# Minibinder substitutions against a Bacteriovorax GNAT domain protein

The target was an acetyltransferase (GNAT) domain protein from Bacteriovorax sp. DB6_IX.

Target sequence: MLLRRFLESDLEDICEMESDFEVMKSTGPAKTFTYEESQKRLDKIIRYKSSNDIYGYWALVDSELDKVVAWFMLIPIEEEYPEIGFMVNRKFWKKGLAFKGIEKILEKAKEEKVSRIVARVNRENLASIKTLEKAEFKIQKENEKIFFFVIETLIA

Starting binder: SEEEEEIEELAEELAELMMEAYEEGVEDEELLEELYEYAEELSDTVSDDVLDRIFRKAREAVEEVGDEELYVIYLSVFQYVYGSQ

The predicted pose of the binder on its target:
């Protein structure tokens, strides 16, 4: 598995994920996207720029299939700490790919001296909660609807 | 600056739409769709750095209200625009 930036040629793989309601129902809007909407979203993903090169969007690619199997986001919510988000192509579920992608992002975060990463997860999204716990994220706070997870990446 | 005033205005407008959706209830699908369409239009119109600042200021406004359901509306709009879970 390789973690890289998105390319225009990834469109079909993005469409496959974003048109699948089982993948998309756990997102905040809980809706699928059309081909045209996915094209627009991919263009924005590719062109995303921030002051920190690690921020933005990452594709997890199966090198043997030359296929994007998972989508990752690392976007600053507050100036100090970025938020991680992810989704995995349903055909590749139950293979630990979300965890593998998170591990690769944590390695990059250590290299770039990003000290903390956060995640906001709906309490009903059990799969994401289990993945974050496996990656050693800890619940920092919670309310009736949301868990706020954090991981310290530079623990001495 | 003129840019910072514009960012403040856009962030305030976005937060006001979120509060309106909250007050009318999440069951008003037309109002929620309007909110998502407005947020998408922002993402098409401004640079990524400006968009990040708009969302940060809108989040601050929403957090000042302190209502958990309003925060969920903010998070749904954020996830719609940025594509996160």
């Amino acid at each position: 598995m390789l973690l890289r930036r998105f390319l225009e040629s990834d469109l079909e793989d993005i469409c496959e994920m974003e048109s699948d309601f089982e993948v998309m129902k756990s997102t905040g809007p809980a809706k699928t996207f059309t081909y045209e909407e996915s094209q627009k979203r991919l263009d924005k993903i590719i062109r995303y720029k921030s002051s920190n090169d690690i921020y933005g969007y990452w594709a997890l690619v199966d090198s043997e299939l030359d296929k994007v199997v998972a989508w990752f986001m690392l976007i600053p919510i507050e100036e100090e700490y970025p938020e991680i988000g992810f989704m995995v192509n349903r055909k590749f579920w139950k293979k630990g790919l979300a965890f593998k992608g998170i591990e690769k992002i944590l390695e990059k975060a250590k290299e770039e001296k990003v000290s903390r990463i956060v995640a906001r997860v709906n309490r009903e999204n059990l799969a994401s909660i289990k993945t974050l716990e496996k990656a050693e994220f800890k619940i920092q706070k919670e309310n009736e609807k949301i868990f706020f997870f954090v991981i310290e990446t530079l623990i001495a | 600056s003129e840019e910072e005033e514009e960012i403040e205005e856009l962030a305030e407008e976005l937060a006001e739409l979120m509060m309106e959706a909250y007050e009318e209830g999440v069951e008003d699908e037309e109002l929620l769709e309007e909110l998502y369409e407005y947020a998408e239009e922002l993402s098409d119109t401004v640079s990524d750095d400006v968009l990040d600042r708009i969302f940060r200021k809108a989040r601050e406004a929403v957090e000042e209200v302190g209502d958990e359901e309003l925060y969920v509306i903010y998070l749904s709009v954020f996830q719609y625009v940025y594509g996160s879970q």

Every structure and binding outcome here was predicted, and nothing was measured.

## R56K and Y74W

Binder Arg56 only grazed target Ile77 and Glu79, and binder Tyr74 only grazed target Arg120. Together, the substitutions made little difference to predicted binding, so the starting design stayed. Lys56 rested against target Glu79 and Trp74 against Ile77. The old side chains may have had little to lose in this pose.

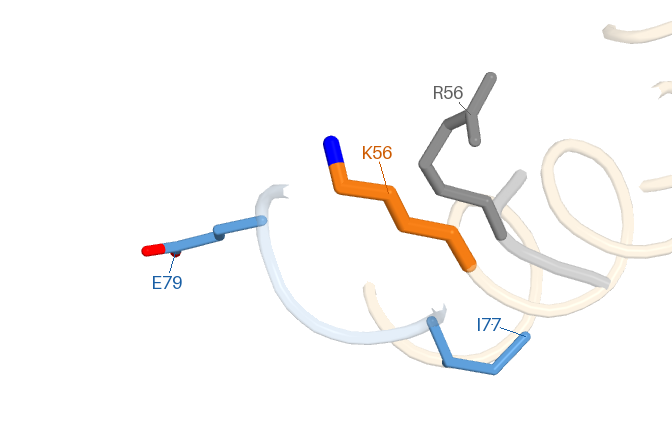
R56K near target Ile77 and Glu79, with the old side chain gray, the new one orange and target residues blue. Throughout, dashed lines are the polar contacts of just the one model drawn; only those that persist from model to model count as bonds in the text.

## S84A

Ser84, in the binder's tail, lay against target Trp71 and Met73. Adding S84A was expected to leave binding about the same, and it was not kept. Alanine brushed those residues and their neighbors, suggesting that the serine hydroxyl contributed little.

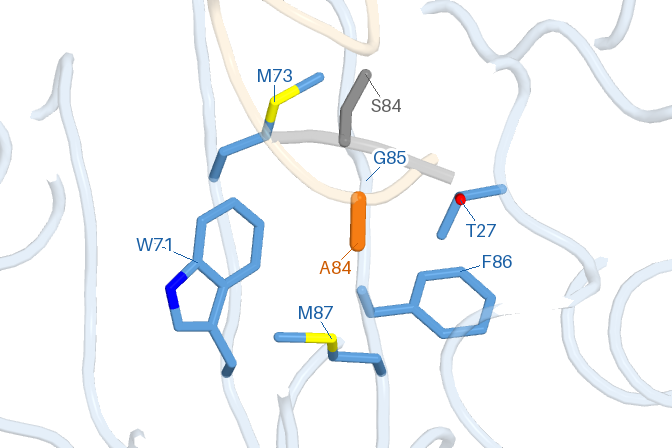
S84A among target Thr27, Trp71, Met73, Gly85, Phe86 and Met87.

## E68A

Glu68, in binder helix 4, touched target Asn143 and hydrogen-bonded to the backbone of Glu144, close to that residue's negative charge. Computed against the best design so far, E68A favored binding and was carried forward. Alanine nestled against target Asn143, Glu144 and Lys145, while binder Tyr36, Tyr71 and Ser76 gained contacts. Relieving the repulsion between acids likely outweighed the lost hydrogen bond.

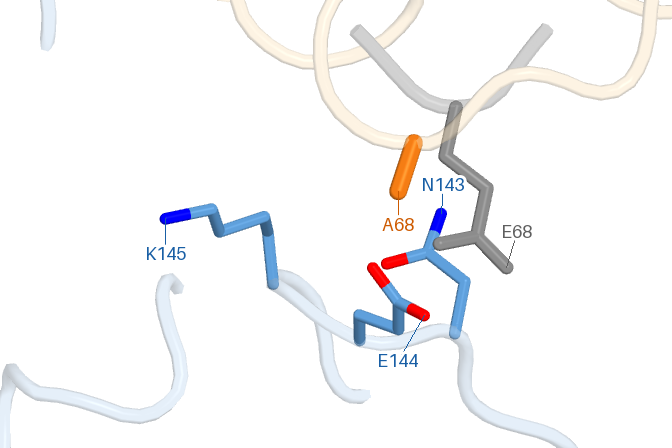
E68A beside target Asn143, Glu144 and Lys145.

## L75F

Leu75, also in binder helix 4, packed against target Arg120 and Ile146. L75F left modelled binding much as it was, and leucine stayed. Phenylalanine had the same partners, while binder Ala68 lost touch with target Glu144. The ring apparently fitted without adding anything useful.

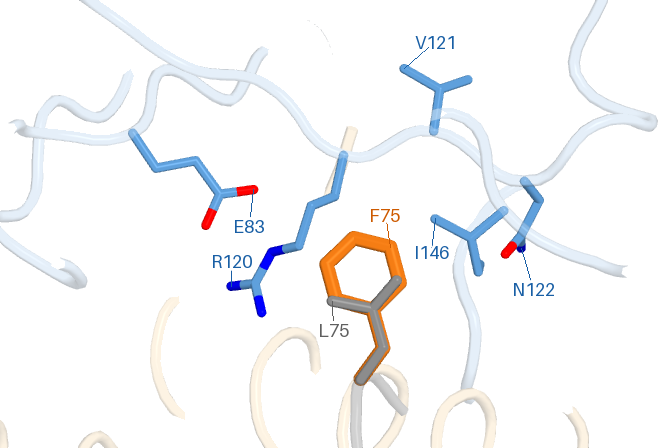
L75F with target Glu83, Arg120, Val121, Asn122 and Ile146.

## R59Y and L75Y

Arg59, in binder helix 3, formed a salt bridge with target Glu78 but sat near the like charge of Arg120. Binder Leu75 still lay on target Arg120 and Ile146. Adding both tyrosines was predicted to weaken binding, so neither was kept.

Tyr59 leaned on target Arg120 and gave up the salt bridge. Tyr75 hydrogen-bonded to target Glu83 and the Arg120 backbone, but left Ile146. Binder Tyr71 also lost its hold on target Arg120 and Ile146. The new polar contacts may not have repaid these losses, though neither substitution could be blamed individually.

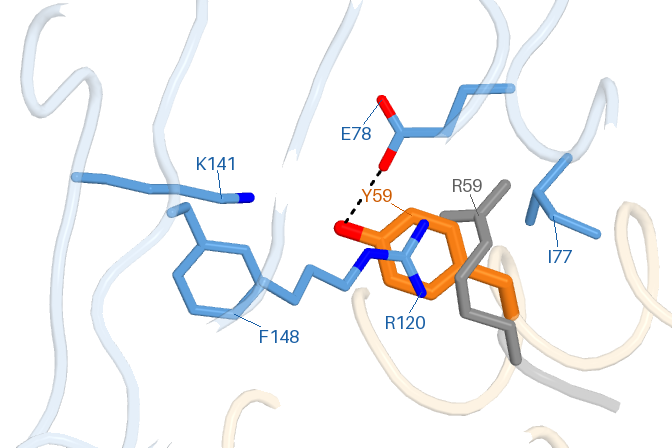
R59Y with target Ile77, Glu78, Arg120, Lys141 and Phe148.

## L75F, S84G and Q85N

Binder Leu75 rested on target Arg120 and Ile146. In the binder's tail, Ser84 now only skimmed target Thr27, Trp71 and Gly85, and Gln85 had no consistent partner. The computed outcome against the best design so far was positive for binding, and all three substitutions were kept.

Phe75 retained leucine's partners, Gly84 grazed target Trp71 and Met87, and Asn85 grazed Thr27. These contacts did not explain the gain. Since L75F alone had been neutral, a more adaptable tail was a plausible but unproven cause.

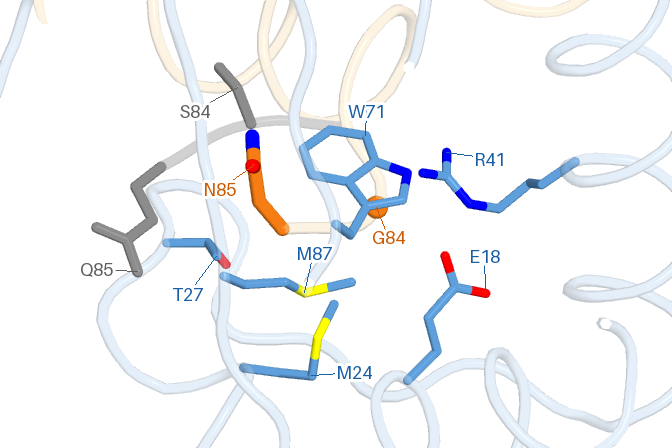
Q85N and S84G near target Glu18, Met24, Thr27, Arg41, Trp71 and Met87, with the old binder laid onto the new pose.

## S76P

Ser76, within binder helix 4, sat against target Gly28. S76P was predicted to impair binding severely and was discarded. The mutant could not be placed on the target with confidence. Proline lacks the amide hydrogen that a helix needs, so it likely distorted this central part of the binding surface.

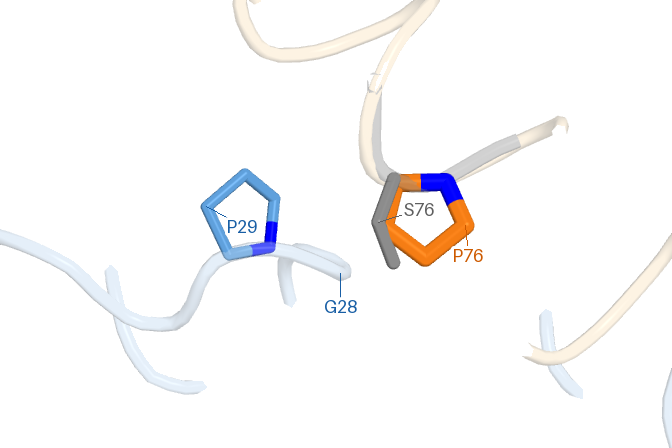
S76P near target Gly28 and Pro29, with the mutant laid onto the earlier design's pose.

## E34K and R59K

Glu34, in binder helix 2, had no lasting target contact. Binder Arg59 paired with target Glu78 and hydrogen-bonded to the Ile77 backbone. Adding these substitutions was expected to tighten binding, and both were carried forward.

Lys59 preserved the salt bridge and packed against target Ile77, while binder Asp52 gained contact with target Pro76. Lysine may have fitted this spot better while supplying the same charge. Lys34 found no steady partner, but an indirect contribution could not be excluded.

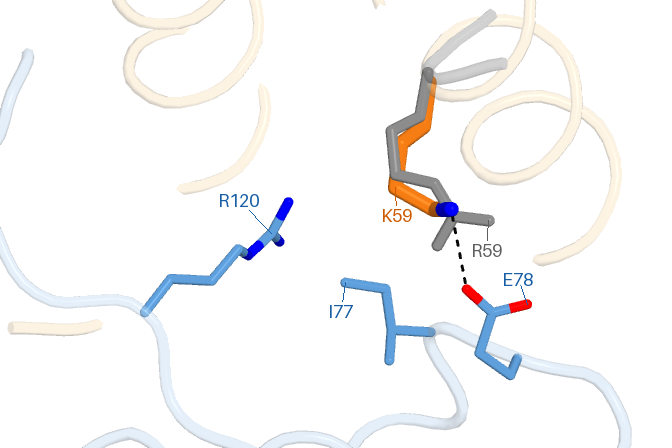
R59K beside target Ile77, Glu78 and Arg120.

## Y36L and R56K

Tyr36, in binder helix 2, covered target Pro29 and Lys31. Binder Arg56 by now hydrogen-bonded to the backbone of target Pro76 and lay along Ile77, Glu78 and Glu79. Compared with the best design so far, the computed outcome was strongly negative for binding, and the pair was dropped.

Both replacements barely reached the target. Binder Asp48 and Asp52 also lost their hydrogen bonds to target Lys49 and Tyr48, respectively. R56K had been tolerated in the first mutant, when Arg56 was hardly engaged. It may have cost more here, although losing the Tyr36 ring could also have been responsible.

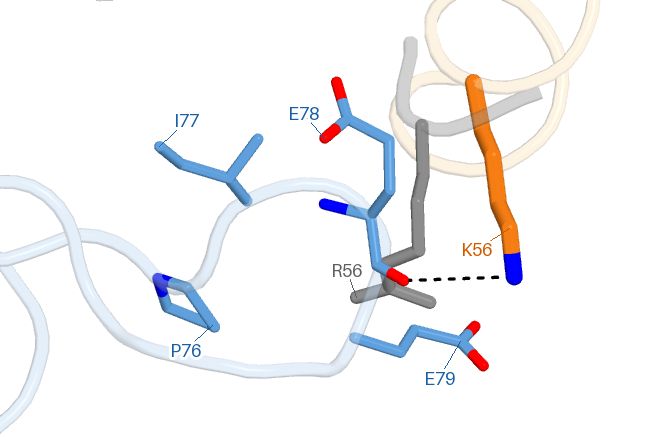
R56K with target Pro76, Ile77, Glu78 and Glu79.

## F75L

Binder Phe75 sat against target Arg120 and Ile146. Restoring leucine was predicted to improve binding, and this mutant became the best design so far. Leu75 had the same partners, and binder Tyr71 lost contact with target Ile146, so the contacts offered no clear explanation. The opposite swap had been neutral earlier, suggesting that the preference depended on the surrounding sequence.

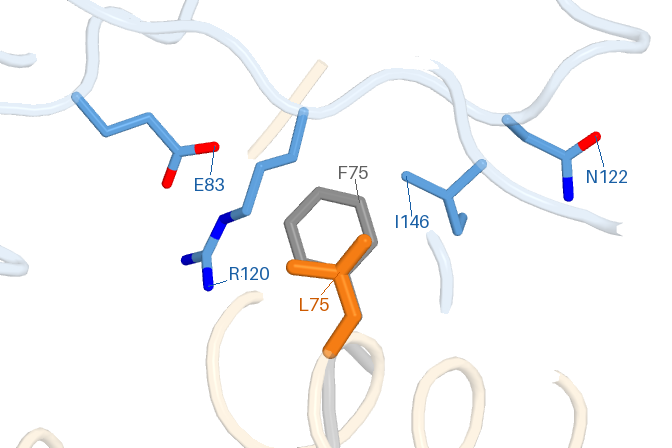
F75L with target Glu83, Arg120, Asn122 and Ile146.

## D52N

Asp52, in binder helix 3, hydrogen-bonded to target Tyr48 and packed against Tyr48 and Pro76. Adding D52N was predicted to loosen binding, so aspartate stayed. Asparagine kept the hydrogen bond but shifted its packing to target Ile77, which binder Lys59 no longer touched. A charged carboxylate may have held the tyrosine hydroxyl more firmly than a neutral amide.

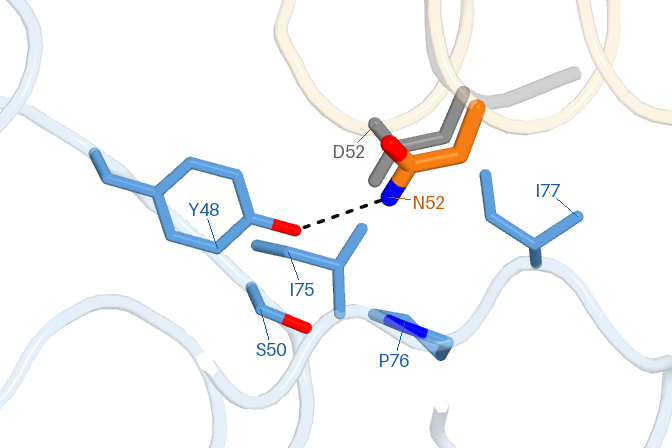
D52N among target Tyr48, Ser50, Ile75, Pro76 and Ile77.

## R56Y

Binder Arg56 hydrogen-bonded to the backbone of target Pro76 and lay against Glu78 and Glu79. The computed comparison with the best design so far came out against R56Y, which was not kept. Tyrosine touched only target Glu78, and binder Asp52 and Lys59 lost packing nearby. This acidic patch likely suited a long, positive hydrogen-bond donor better than a neutral ring.

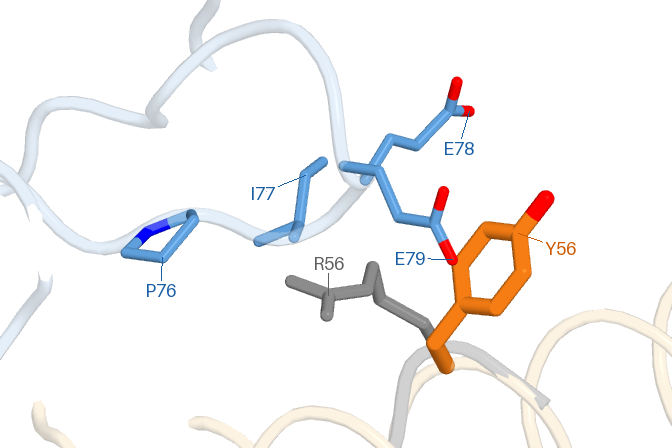
R56Y beside target Pro76, Ile77, Glu78 and Glu79.

## V81A, Y82F and N85E

Binder Val81 grazed target Arg41, while binder Tyr82 lay on target Ile75 and made a backbone hydrogen bond to Tyr57. Binder Asn85 now hydrogen-bonded to target Phe86 and Asn125. Together, the substitutions badly damaged predicted binding, and all were dropped.

No reliable pose emerged. A smaller side chain at 81, a missing hydroxyl at 82 or a new charge at 85 could each have unsettled this end of the binder.

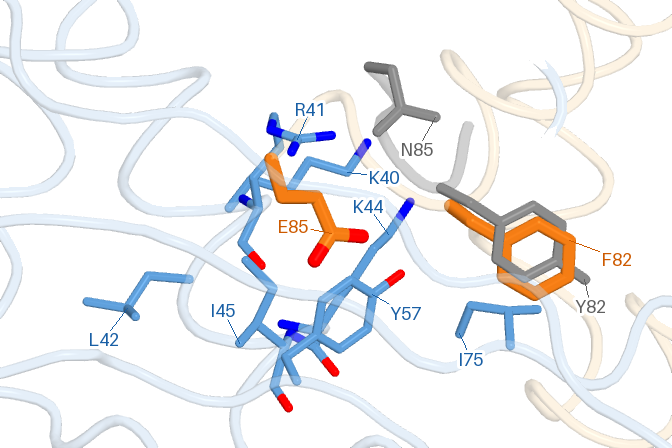
N85E and Y82F with target Lys40, Arg41, Leu42, Lys44, Ile45, Tyr57 and Ile75, the mutant laid onto the earlier design's pose.

## E33N

Glu33, in binder helix 2, formed a salt bridge with target Lys31. Adding E33N was expected to make essentially no difference to binding, and glutamate stayed. Asparagine hardly reached the lysine. The salt bridge was probably worth little, as is common where water competes for the charges.

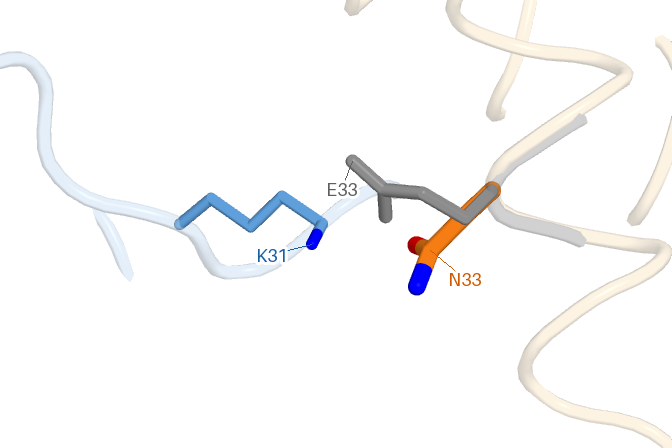
E33N near target Lys31.

## L32M, D52N and R56Y

Leu32, in binder helix 2, had no steady target partner. Binder Asp52 engaged target Tyr48 and Pro76, and binder Arg56 engaged target Pro76, Glu78 and Glu79. Against the best design so far, the computed outcome was negative for binding, and the mutant was discarded.

Met32 found no partner either. Asn52 retained only its hydrogen bond to target Tyr48, and Tyr56 only its packing on Glu78. D52N and R56Y had each been unfavorable alone, which likely accounted for the result.

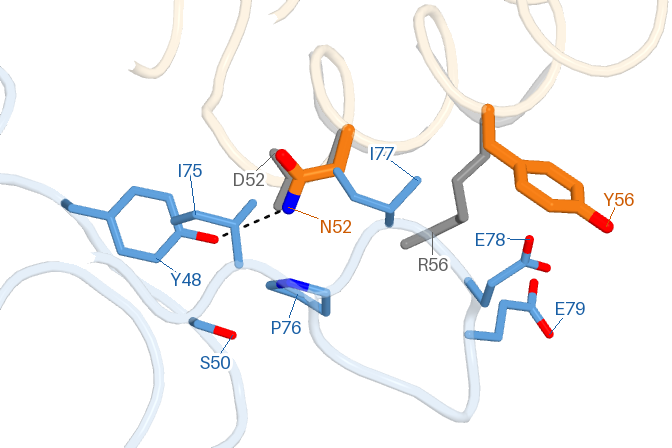
D52N and R56Y with target Tyr48, Ser50, Ile75, Pro76, Ile77, Glu78 and Glu79.

## What the target wants from a binder

The best design overall carried E34K, R59K, E68A, S84G and Q85N, with leucine restored at 75. It had a confidently modelled interface and was predicted to bind far better than the starting design.

Final binder: SEEEEEIEELAEELAELMMEAYEEGVEDEELLEKLYEYAEELSDTVSDDVLDRIFRKAKEAVEEVGDAELYVIYLSVFQYVYGGN

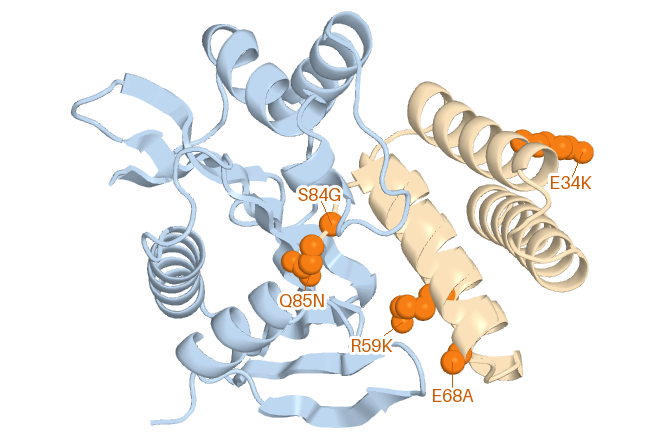
The final complex, with the target pale blue, the binder pale orange and side chains that differ from the start as orange spheres.

The predictions favored an unbroken helix 4 presenting mostly nonpolar and aromatic side chains. Binder Tyr71, Tyr74 and Leu75 gathered around target Arg120, Phe78 covered target Met73, Ile75 and Ile77, and Tyr80 joined Tyr36 on target Pro29 and Lys31. Leucine was the preferred residue at 75, and small, neutral alanine beat glutamate at 68, beside target Glu144.

On helix 3, the models favored aspartate at 52 for target Tyr48, with positive side chains, Arg56 and Lys59, facing target Glu78 and Glu79. On helix 2, binder Glu40 and Asp44 paired with target Lys40 and Lys44 but were never varied, while the salt bridge from binder Glu33 appeared dispensable. The favored tail ended in Gly84 and Asn85, though their separate contributions were unresolved.

The predictions argued against proline at 76, asparagine at 52, tyrosine at 56 and an acid at 68. They also disfavored R59Y with L75Y, Y36L with R56K, and V81A with Y82F and N85E, in each case as a combination.